The target is a DUF538 domain-containing protein from Brassicaceae.

Target sequence: MSTQETKQDQREGAEIFNGGSVCKQKADEILSTMNLPKGLLPLDTMTEIGFNKSTGYFWIKMKNKVQHRFKGIGKTVSYDSEVTAFVENRRMRTITGIKSKELLIWFTVSEIFVDEQDPKQISFANPTGLARSFLVSAFEEEK

Starting minibinder: DEEEIYDMKFLLAFLINQYYKLKRAVEEARKSGSPELKILERRLFHMGILIKKVYKTLMKLIKEYKANQ

A model of the two together, with the target as the first chain:
Amino acid sequence: MSTQETKQDQREGAEIFNGGSVCKQKADEILSTMNLPKGLLPLDTMTEIGFNKSTGYFWIKMKNKVQHRFKGIGKTVSYDSEVTAFVENRRMRTITGIKSKELLIWFTVSEIFVDEQDPKQISFANPTGLARSFLVSAFEEEK
Amino acid sequence: DEEEIYDMKFLLAFLINQYYKLKRAVEEARKSGSPELKILERRLFHMGILIKKVYKTLMKLIKEYKANQ
């Protein structure tokens, strides 16, 4: 048994979509279906998105890295040109390509989840186990 | 500036405290054969990396501050 899977193995059986408007629409559908706020991926420049319904494996590709400031929480989040995760109900886990800035340090975001006990709360967790919680409403509609 | 150095020192101290909490949790999990041992060990490893990153940034700030005195 392999202890490490390749991106190609994870993408077998996935539905793949290309084109900016299609990628945005598909990302919104996937997040909504999994009870995650659409505003988690405020990305207009996606060129490819993929999702494997059977495993939850998810990826997006963009031409360039993006930084976005979430005014509702006062935090800047960085998205690499390729972001991967496993998406399941109310949770994105094993995330690669997302970081959140605290002071002068970019913290790796390894997991995002809606709190089971308080579904108005969403948490961004780091591989260290440290997490920060915010109101879900801060991510539901951004203009 | 001096406020950034203060904040970074506070962050470093907080992370070091969290590191020792995790270290104790790993030791307890190892003794008890807890199924959480692998997860805790991974968290401890990443905490060490984060502390090194914060420390490096803090030393850079202090060096730059002293150079501007």

Every structure here is a model, and every statement about binding is a prediction drawn from a computed score of the interface.

## Mutant 1: Q18L/L50Q

We begin with Q18L/L50Q, and predicted affinity falls far below that of the starting design, our parent. In the parent, Gln18 on the binder's first helix rests against target Leu130, while Leu50 on the second helix meets target Phe107 and Thr128. The mutant cannot be placed on the target with confidence, so we have no new contacts to read. A polar amide may be a poor partner for the Phe107 ring, though either mutation could be responsible.

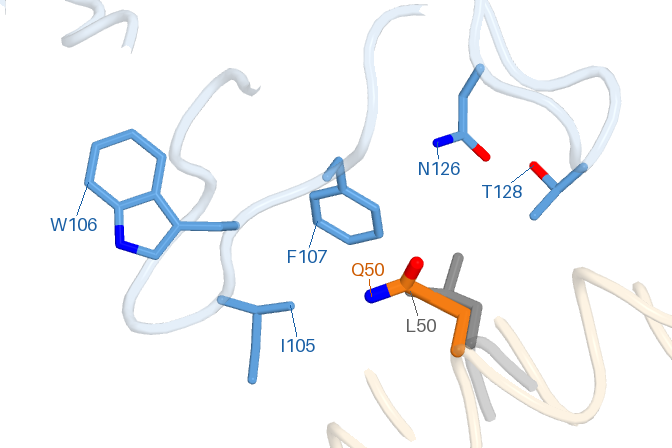
L50Q near target Phe107 and Thr128, with the old side chain in gray, the new one in orange and target residues in blue. In every panel, a dashed line is a polar contact in that particular model; the description keeps to bonds found in a majority of the models.

## Mutant 2: E4N/L50M

E4N/L50M also brings a large predicted loss. The parent's Glu4, near the start of the first helix, lies against target Leu104, and asparagine offers less reach. Methionine keeps position 50 hydrophobic but trades leucine's branched shape for a flexible chain. With no reliable model of the complex, we cannot tell which matters more.

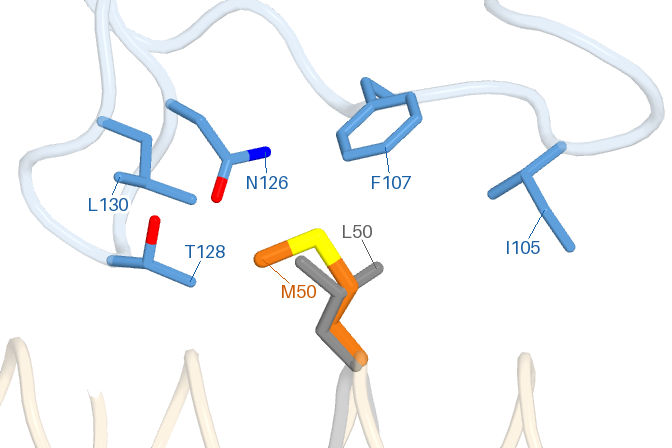
L50M laid onto the parent's pose, near target Phe107 and Thr128.

## Mutant 3: E4F/L61Q

By the score, E4F/L61Q is far inferior to the parent. The binder's new Phe4 reaches both Leu103 and Leu104 of the target, but on the second helix, Gln61 only grazes the Leu104 that Leu61 used to press against. The binder shifts, its Lys53 losing the packing with target Ile105 and its Thr57 that with Leu104. An added hydrophobic contact on one helix apparently does not make up for a loosened grip on the other.

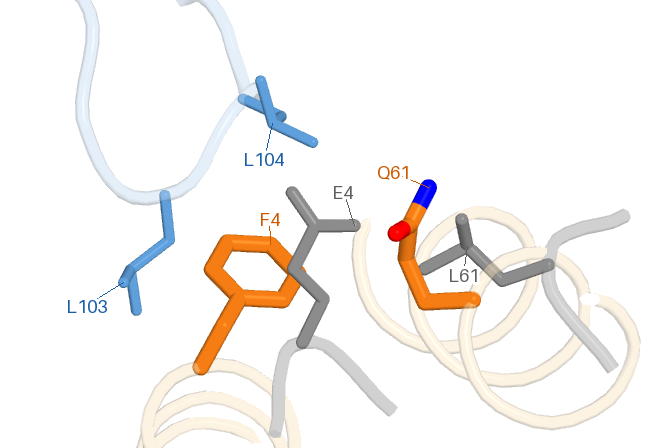
E4F and L61Q beside target Leu103 and Leu104.

## Mutant 4: Q18F/H46Q

With Q18F/H46Q, predicted affinity decreases sharply. Binder Gln18, beside target Leu130, becomes much bulkier, while His46 on the second helix gives up the ring that lies against target Pro127 and Thr128. Crowding at one site or lost packing at the other is plausible, but the modeled placement is too uncertain to say.

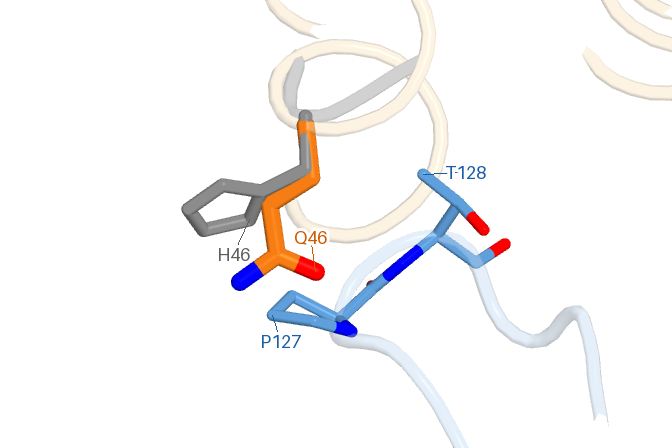
H46Q overlaid on the parent's pose, with target Pro127 and Thr128.

## Mutant 5: D7E/M47V

D7E/M47V is expected to reduce affinity greatly. On the binder's first helix, Glu7 touches target Leu103 just as Asp7 did. The visible change is on the second: Met47 spans target Thr128 and Leu130, whereas Val47 reaches only Thr128, and binder Leu50 loses its own contact with Thr128. This suggests that methionine's length is useful here, although D7E may contribute to the loss.

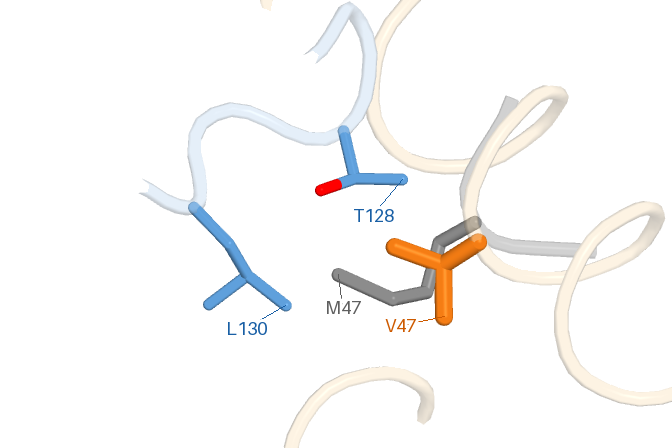
M47V next to target Thr128 and Leu130.

## Mutant 6: R43Y/L61N

For R43Y/L61N, predicted affinity is much lower. These positions lie at opposite ends of the second helix's binding face, where the parent's Arg43 runs along target Thr128 and Gly129 and its Leu61 meets target Leu104. A rigid ring may not follow the loop as arginine can, and asparagine offers Leu104 little nonpolar surface. Both ideas remain inferences, since no dependable pose emerges.

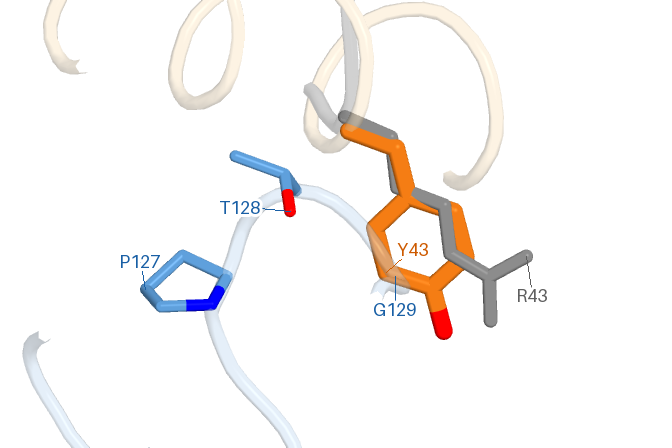
R43Y superimposed on the parent's pose, near target Pro127, Thr128 and Gly129.

## Mutant 7: L11M/P35S

L11M/P35S gives a predicted gain. Leu11, on the binder's first helix, touches only target Leu103; Met11 keeps that contact and adds Glu102 and Phe107. A longer, unbranched side chain can reach farther across a surface, and methionine's sulfur often sits well against aromatic rings. Position 35, in the binder's loop, has no lasting target contact as either proline or serine. The contacts thus point to Met11, but we cannot exclude an effect of the loop. Both mutations carry forward into the new parent.

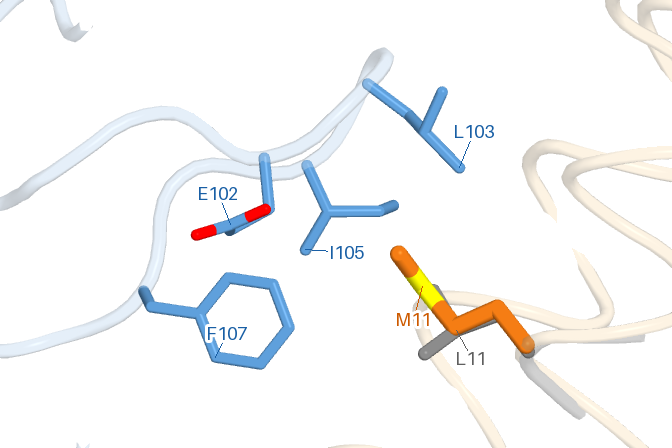
L11M among target Glu102, Leu103, Ile105 and Phe107.

## Mutant 8: V54D/L61G

Against this new parent, V54D/L61G is far inferior by the score. Binder Val54 normally sits against target Ile105, and Leu61 against target Leu104. Aspartate brings a charge to a hydrophobic contact, while glycine removes a side chain and tends to destabilize helices. Either could explain why the mutant finds no convincing position on the target.

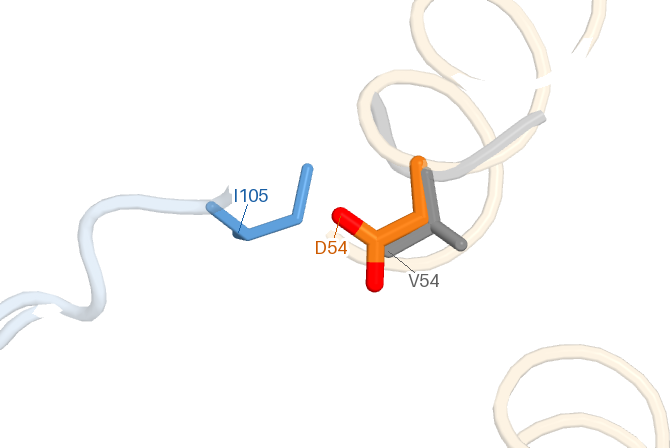
V54D laid onto the parent's pose, beside target Ile105.

## Mutant 9: D7N/K53R

Predicted affinity drops steeply with D7N/K53R. In the parent, Asp7 touches target Leu103, and Lys53 both leans on target Ile105 and forms a hydrogen bond to the backbone of Trp106. The mutations look conservative, yet one removes a charge and the other introduces a broader charged group. The complex is no longer modeled reliably, and the old contacts do not tell us why.

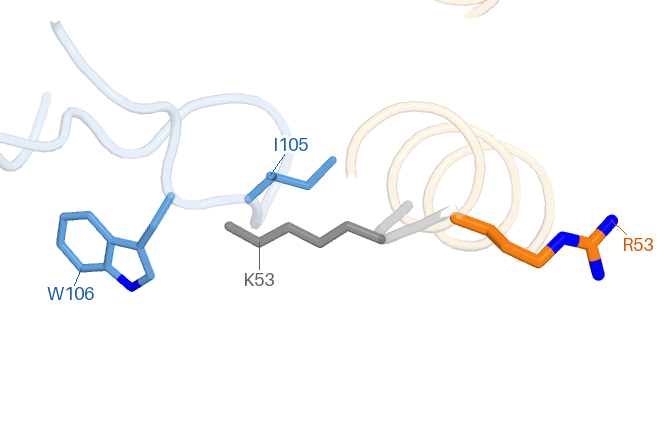
K53R near target Ile105 and Trp106.

## Mutant 10: R43L/L61A

R43L/L61A produces a large predicted loss, again without a trustworthy pose. Leucine has less reach than the binder's Arg43, which lies along target Thr128 and Gly129, and alanine leaves little to cover target Leu104. Glutamine, asparagine, glycine and alanine at binder position 61 have now all accompanied large losses. That suggests a need for hydrophobic bulk, though each came with a second mutation.

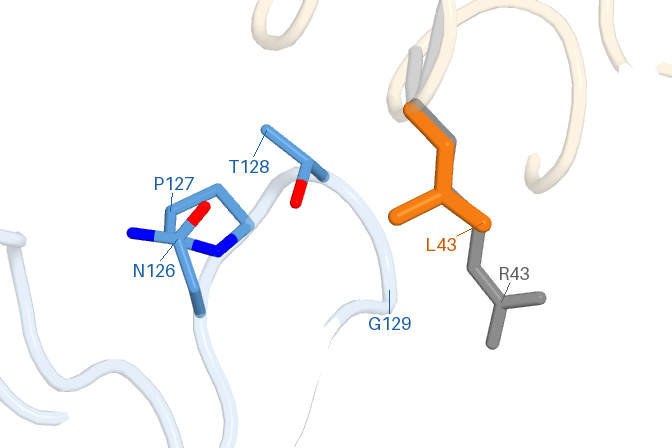
R43L overlaid on the parent's pose, near target Asn126, Pro127, Thr128 and Gly129.

## Mutant 11: H46Y/L50M

H46Y/L50M is expected to reduce affinity. Binder Tyr46 keeps histidine's partners, target Pro127 and Thr128, and Met50 keeps leucine's, target Phe107 and Thr128. The contacts therefore do not explain the decrease. Perhaps the fit is less snug, since touching the same residues need not mean matching their shape equally well.

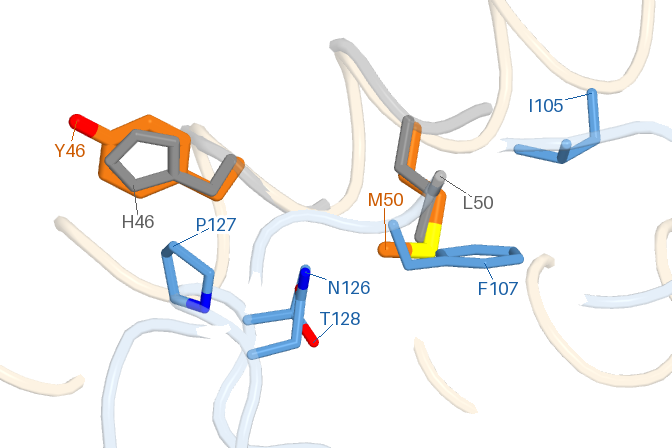
H46Y and L50M with target Phe107, Pro127 and Thr128.

## Mutant 12: E4R/D7S

With E4R/D7S, predicted affinity is far lower than the parent's. In this parent, Glu4 only brushes target Leu104, while Asp7 rests on target Leu103. Neither Arg4 nor Ser7 maintains a target contact, and the binder adopts a different pose. Serine may be too small to reach Leu103, and removing two acids while adding a base could also unsettle the start of the helix.

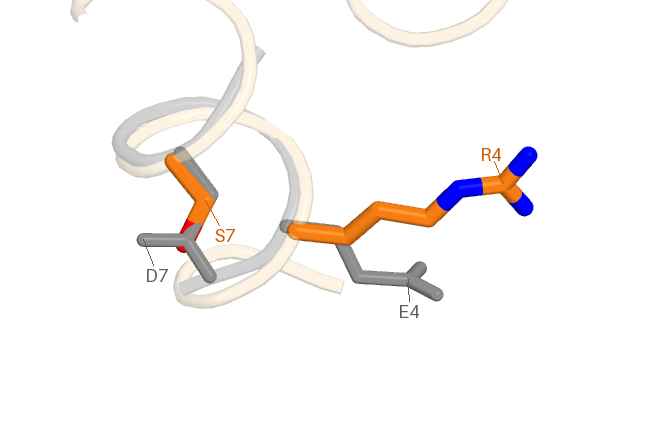
E4R and D7S, with the old binder laid onto the new pose and no target residue close enough to draw.

## Mutant 13: E4L/K53E

Predicted affinity increases with E4L/K53E. Where Glu4 made only glancing contact with target Leu104, binder Leu4 settles against both Leu103 and Leu104, and binder Met8 gains a contact with Leu104 too. Glu53 still lies against target Ile105 but lacks lysine's hydrogen bond to the Trp106 backbone, so that bond is dispensable in this combination.

Better coverage of the target's two leucines is a plausible reason for the gain. Phe4 reached the same pair in a much poorer mutant, but it is bulkier and came with the loss of Leu61. We cannot separate E4L from the charge reversal at position 53, and both pass into the new parent.

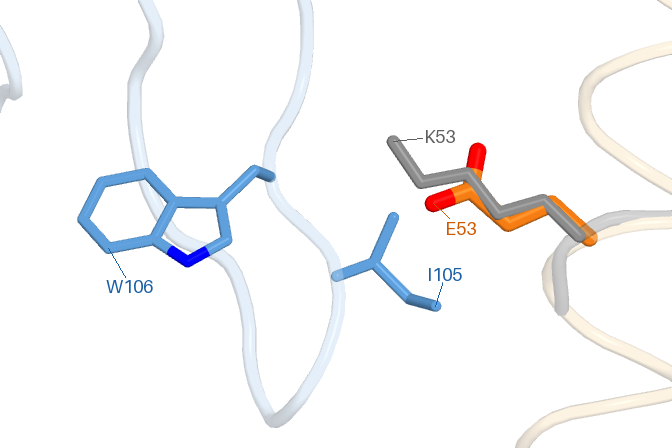
K53E beside target Ile105 and Trp106.

## Mutant 14: L44F/K56D

L44F/K56D leaves predicted affinity about the same. Both positions are on the binder's second helix, and neither holds a contact with the target before or after mutation. An added ring and a reversed charge seem to be tolerated away from the interface. We keep the parent.

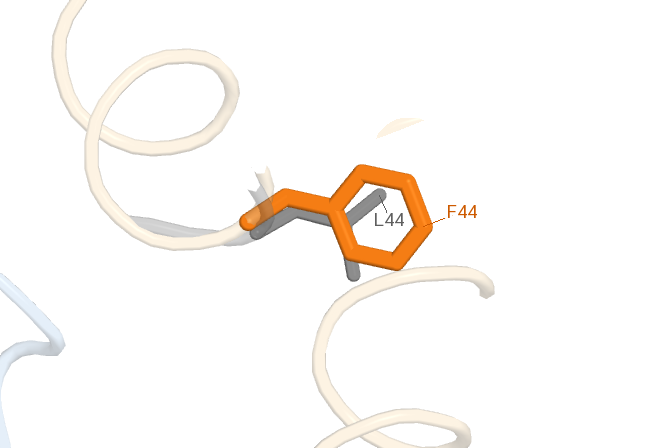
L44F, with no target residue near enough to be shown.

## Mutant 15: I49K/N68S

By the score, I49K/N68S is roughly level with the parent, which stays in place. Neither the old nor the new residues at these second-helix positions engage the target consistently. Notice that binder position 49 accepts a charge although it directly precedes Leu50. Consecutive helix residues point about a hundred degrees apart, so neighbors can have very different roles.

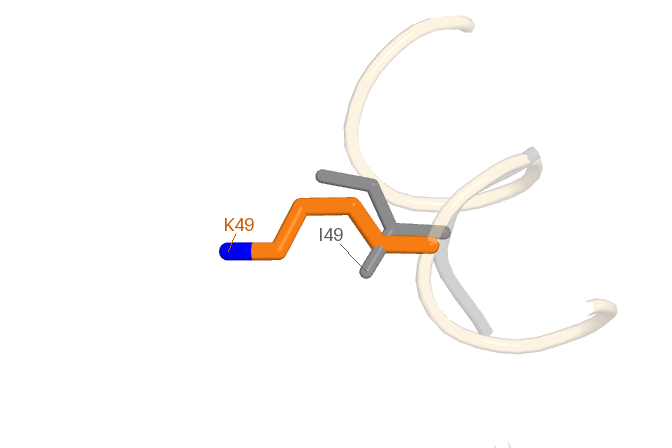
I49K, with no target residue within drawing range.

## Mutant 16: L50V/V54L

L50V/V54L is expected to reduce affinity substantially. It swaps two binder residues one turn apart, shortening the side chain that meets target Phe107 and Thr128 and enlarging the one that meets target Ile105. The composition is identical, yet the binder has no well-defined placement. A gap at one site or crowding at the other would suggest that shape matters here along with hydrophobicity.

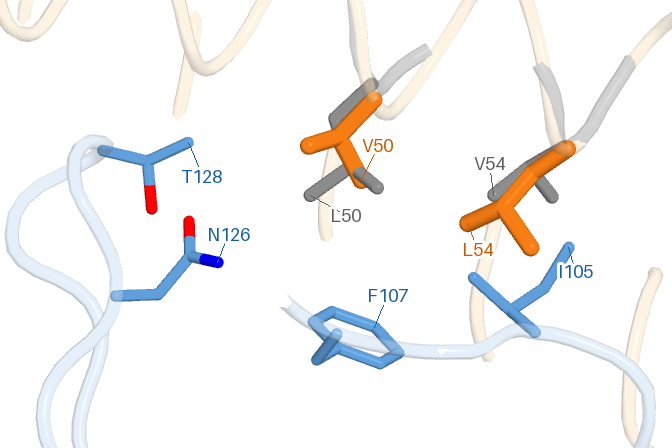
L50V and V54L laid onto the parent's pose, near target Ile105, Phe107 and Thr128.

## Mutant 17: S32A/Y55H

We see essentially no predicted change with S32A/Y55H. Binder position 32 is on the first helix and position 55 on the second, and neither has a persistent target contact in parent or mutant. That probably explains the indifference, and the mutations are not retained.

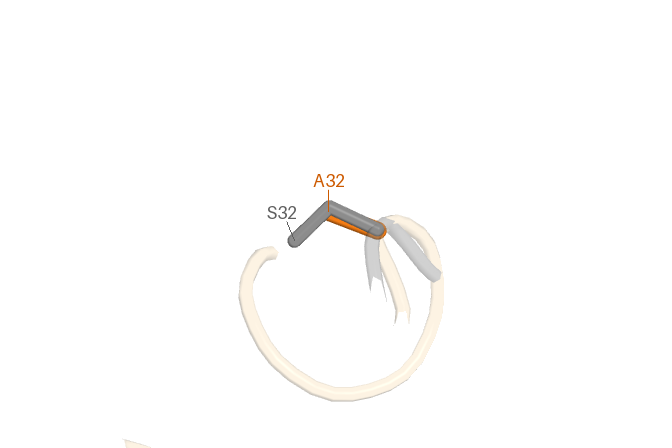
S32A, with no target residue close enough to appear.

## Mutant 18: M47R/E53D

Predicted affinity decreases greatly with M47R/E53D. Arginine has length, but it brings a charge to the site where binder Met47 meets target Thr128 and Leu130. Aspartate keeps the charge of binder Glu53 while shortening the stalk that lies against target Ile105. Either could weaken the packing, though the model gives no credible arrangement in which to check.

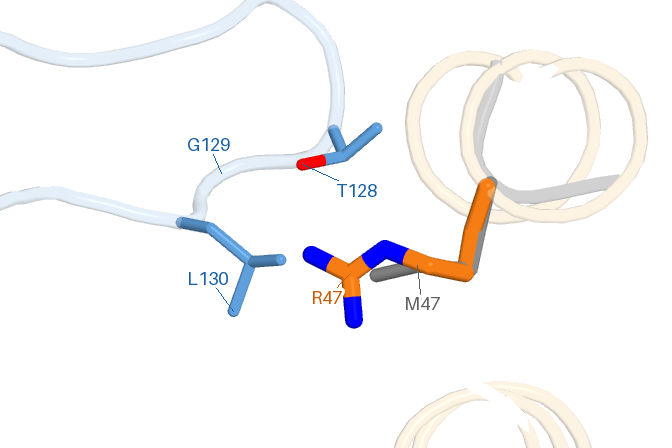
M47R superimposed on the parent's pose, near target Thr128, Gly129 and Leu130.

## Mutant 19: F14V/L50E

F14V/L50E is far inferior to the parent by the score. On the binder's first helix, valine replaces the Phe14 ring that covers target Leu130; on the second, glutamate replaces Leu50 beside target Phe107 and Thr128. The mutant's pose is unresolved, but less hydrophobic surface and a charge beside a nonpolar ring are both plausible costs.

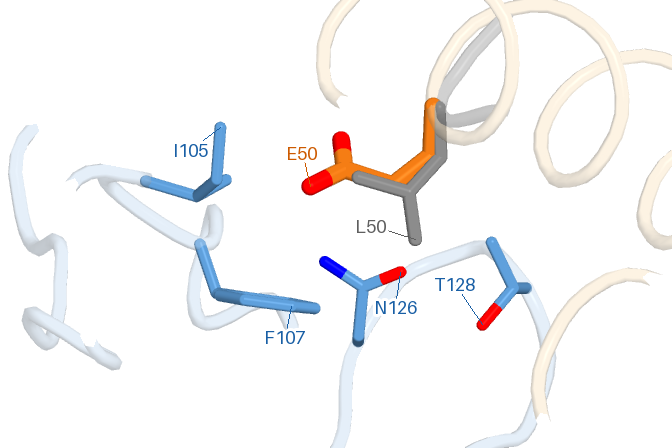
L50E overlaid on the parent's pose, near target Ile105, Phe107 and Thr128.

## What this target wants

The best design overall is mutant 13, which carries E4L/L11M/P35S/K53E. Its interface is modeled with confidence, and its predicted affinity is higher than that of the starting design.

Final sequence: DEELIYDMKFMLAFLINQYYKLKRAVEEARKSGSSELKILERRLFHMGILIKEVYKTLMKLIKEYKANQ

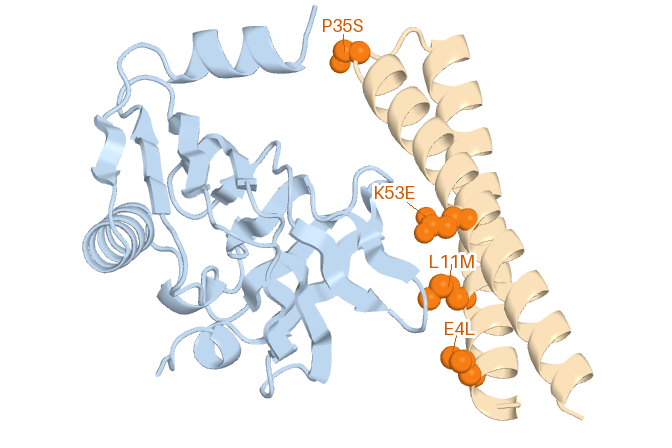
The final complex, with the target in pale blue, the binder in pale orange and side chains that differ from the start as orange spheres.

The predictions favor two helices covering a largely hydrophobic target surface, formed by Glu102 through Phe107 and Pro127 through Leu130. On the binder's first helix, they favor leucine at position 4 against the target's Leu103 and Leu104, and a long, flexible methionine at 11 that extends to target Phe107. Binder Asp7 and Met8 complete that patch, while Phe14 and Gln18 meet target Leu130.

On the binder's second helix, they favor keeping closely fitted nonpolar side chains: Met47 across target Thr128 and Leu130, Leu50 against Phe107 and Thr128, Val54 against Ile105, and Leu61 against Leu104. Binder Arg43 and His46 line the target's loop around Thr128, Thr57 touches target Leu104 and Ile105, and position 53 accommodates lysine or glutamate beside Ile105.

The predictions argue against shrinking those nonpolar residues, making them polar or charged, or assuming that a similar side chain will do. Every replacement of binder Leu50 accompanies a predicted loss, while positions away from the target, such as 32, 44, 49, 55, 56 and 68, appear permissive. Because the mutations all come in pairs, these preferences remain inferences about individual positions.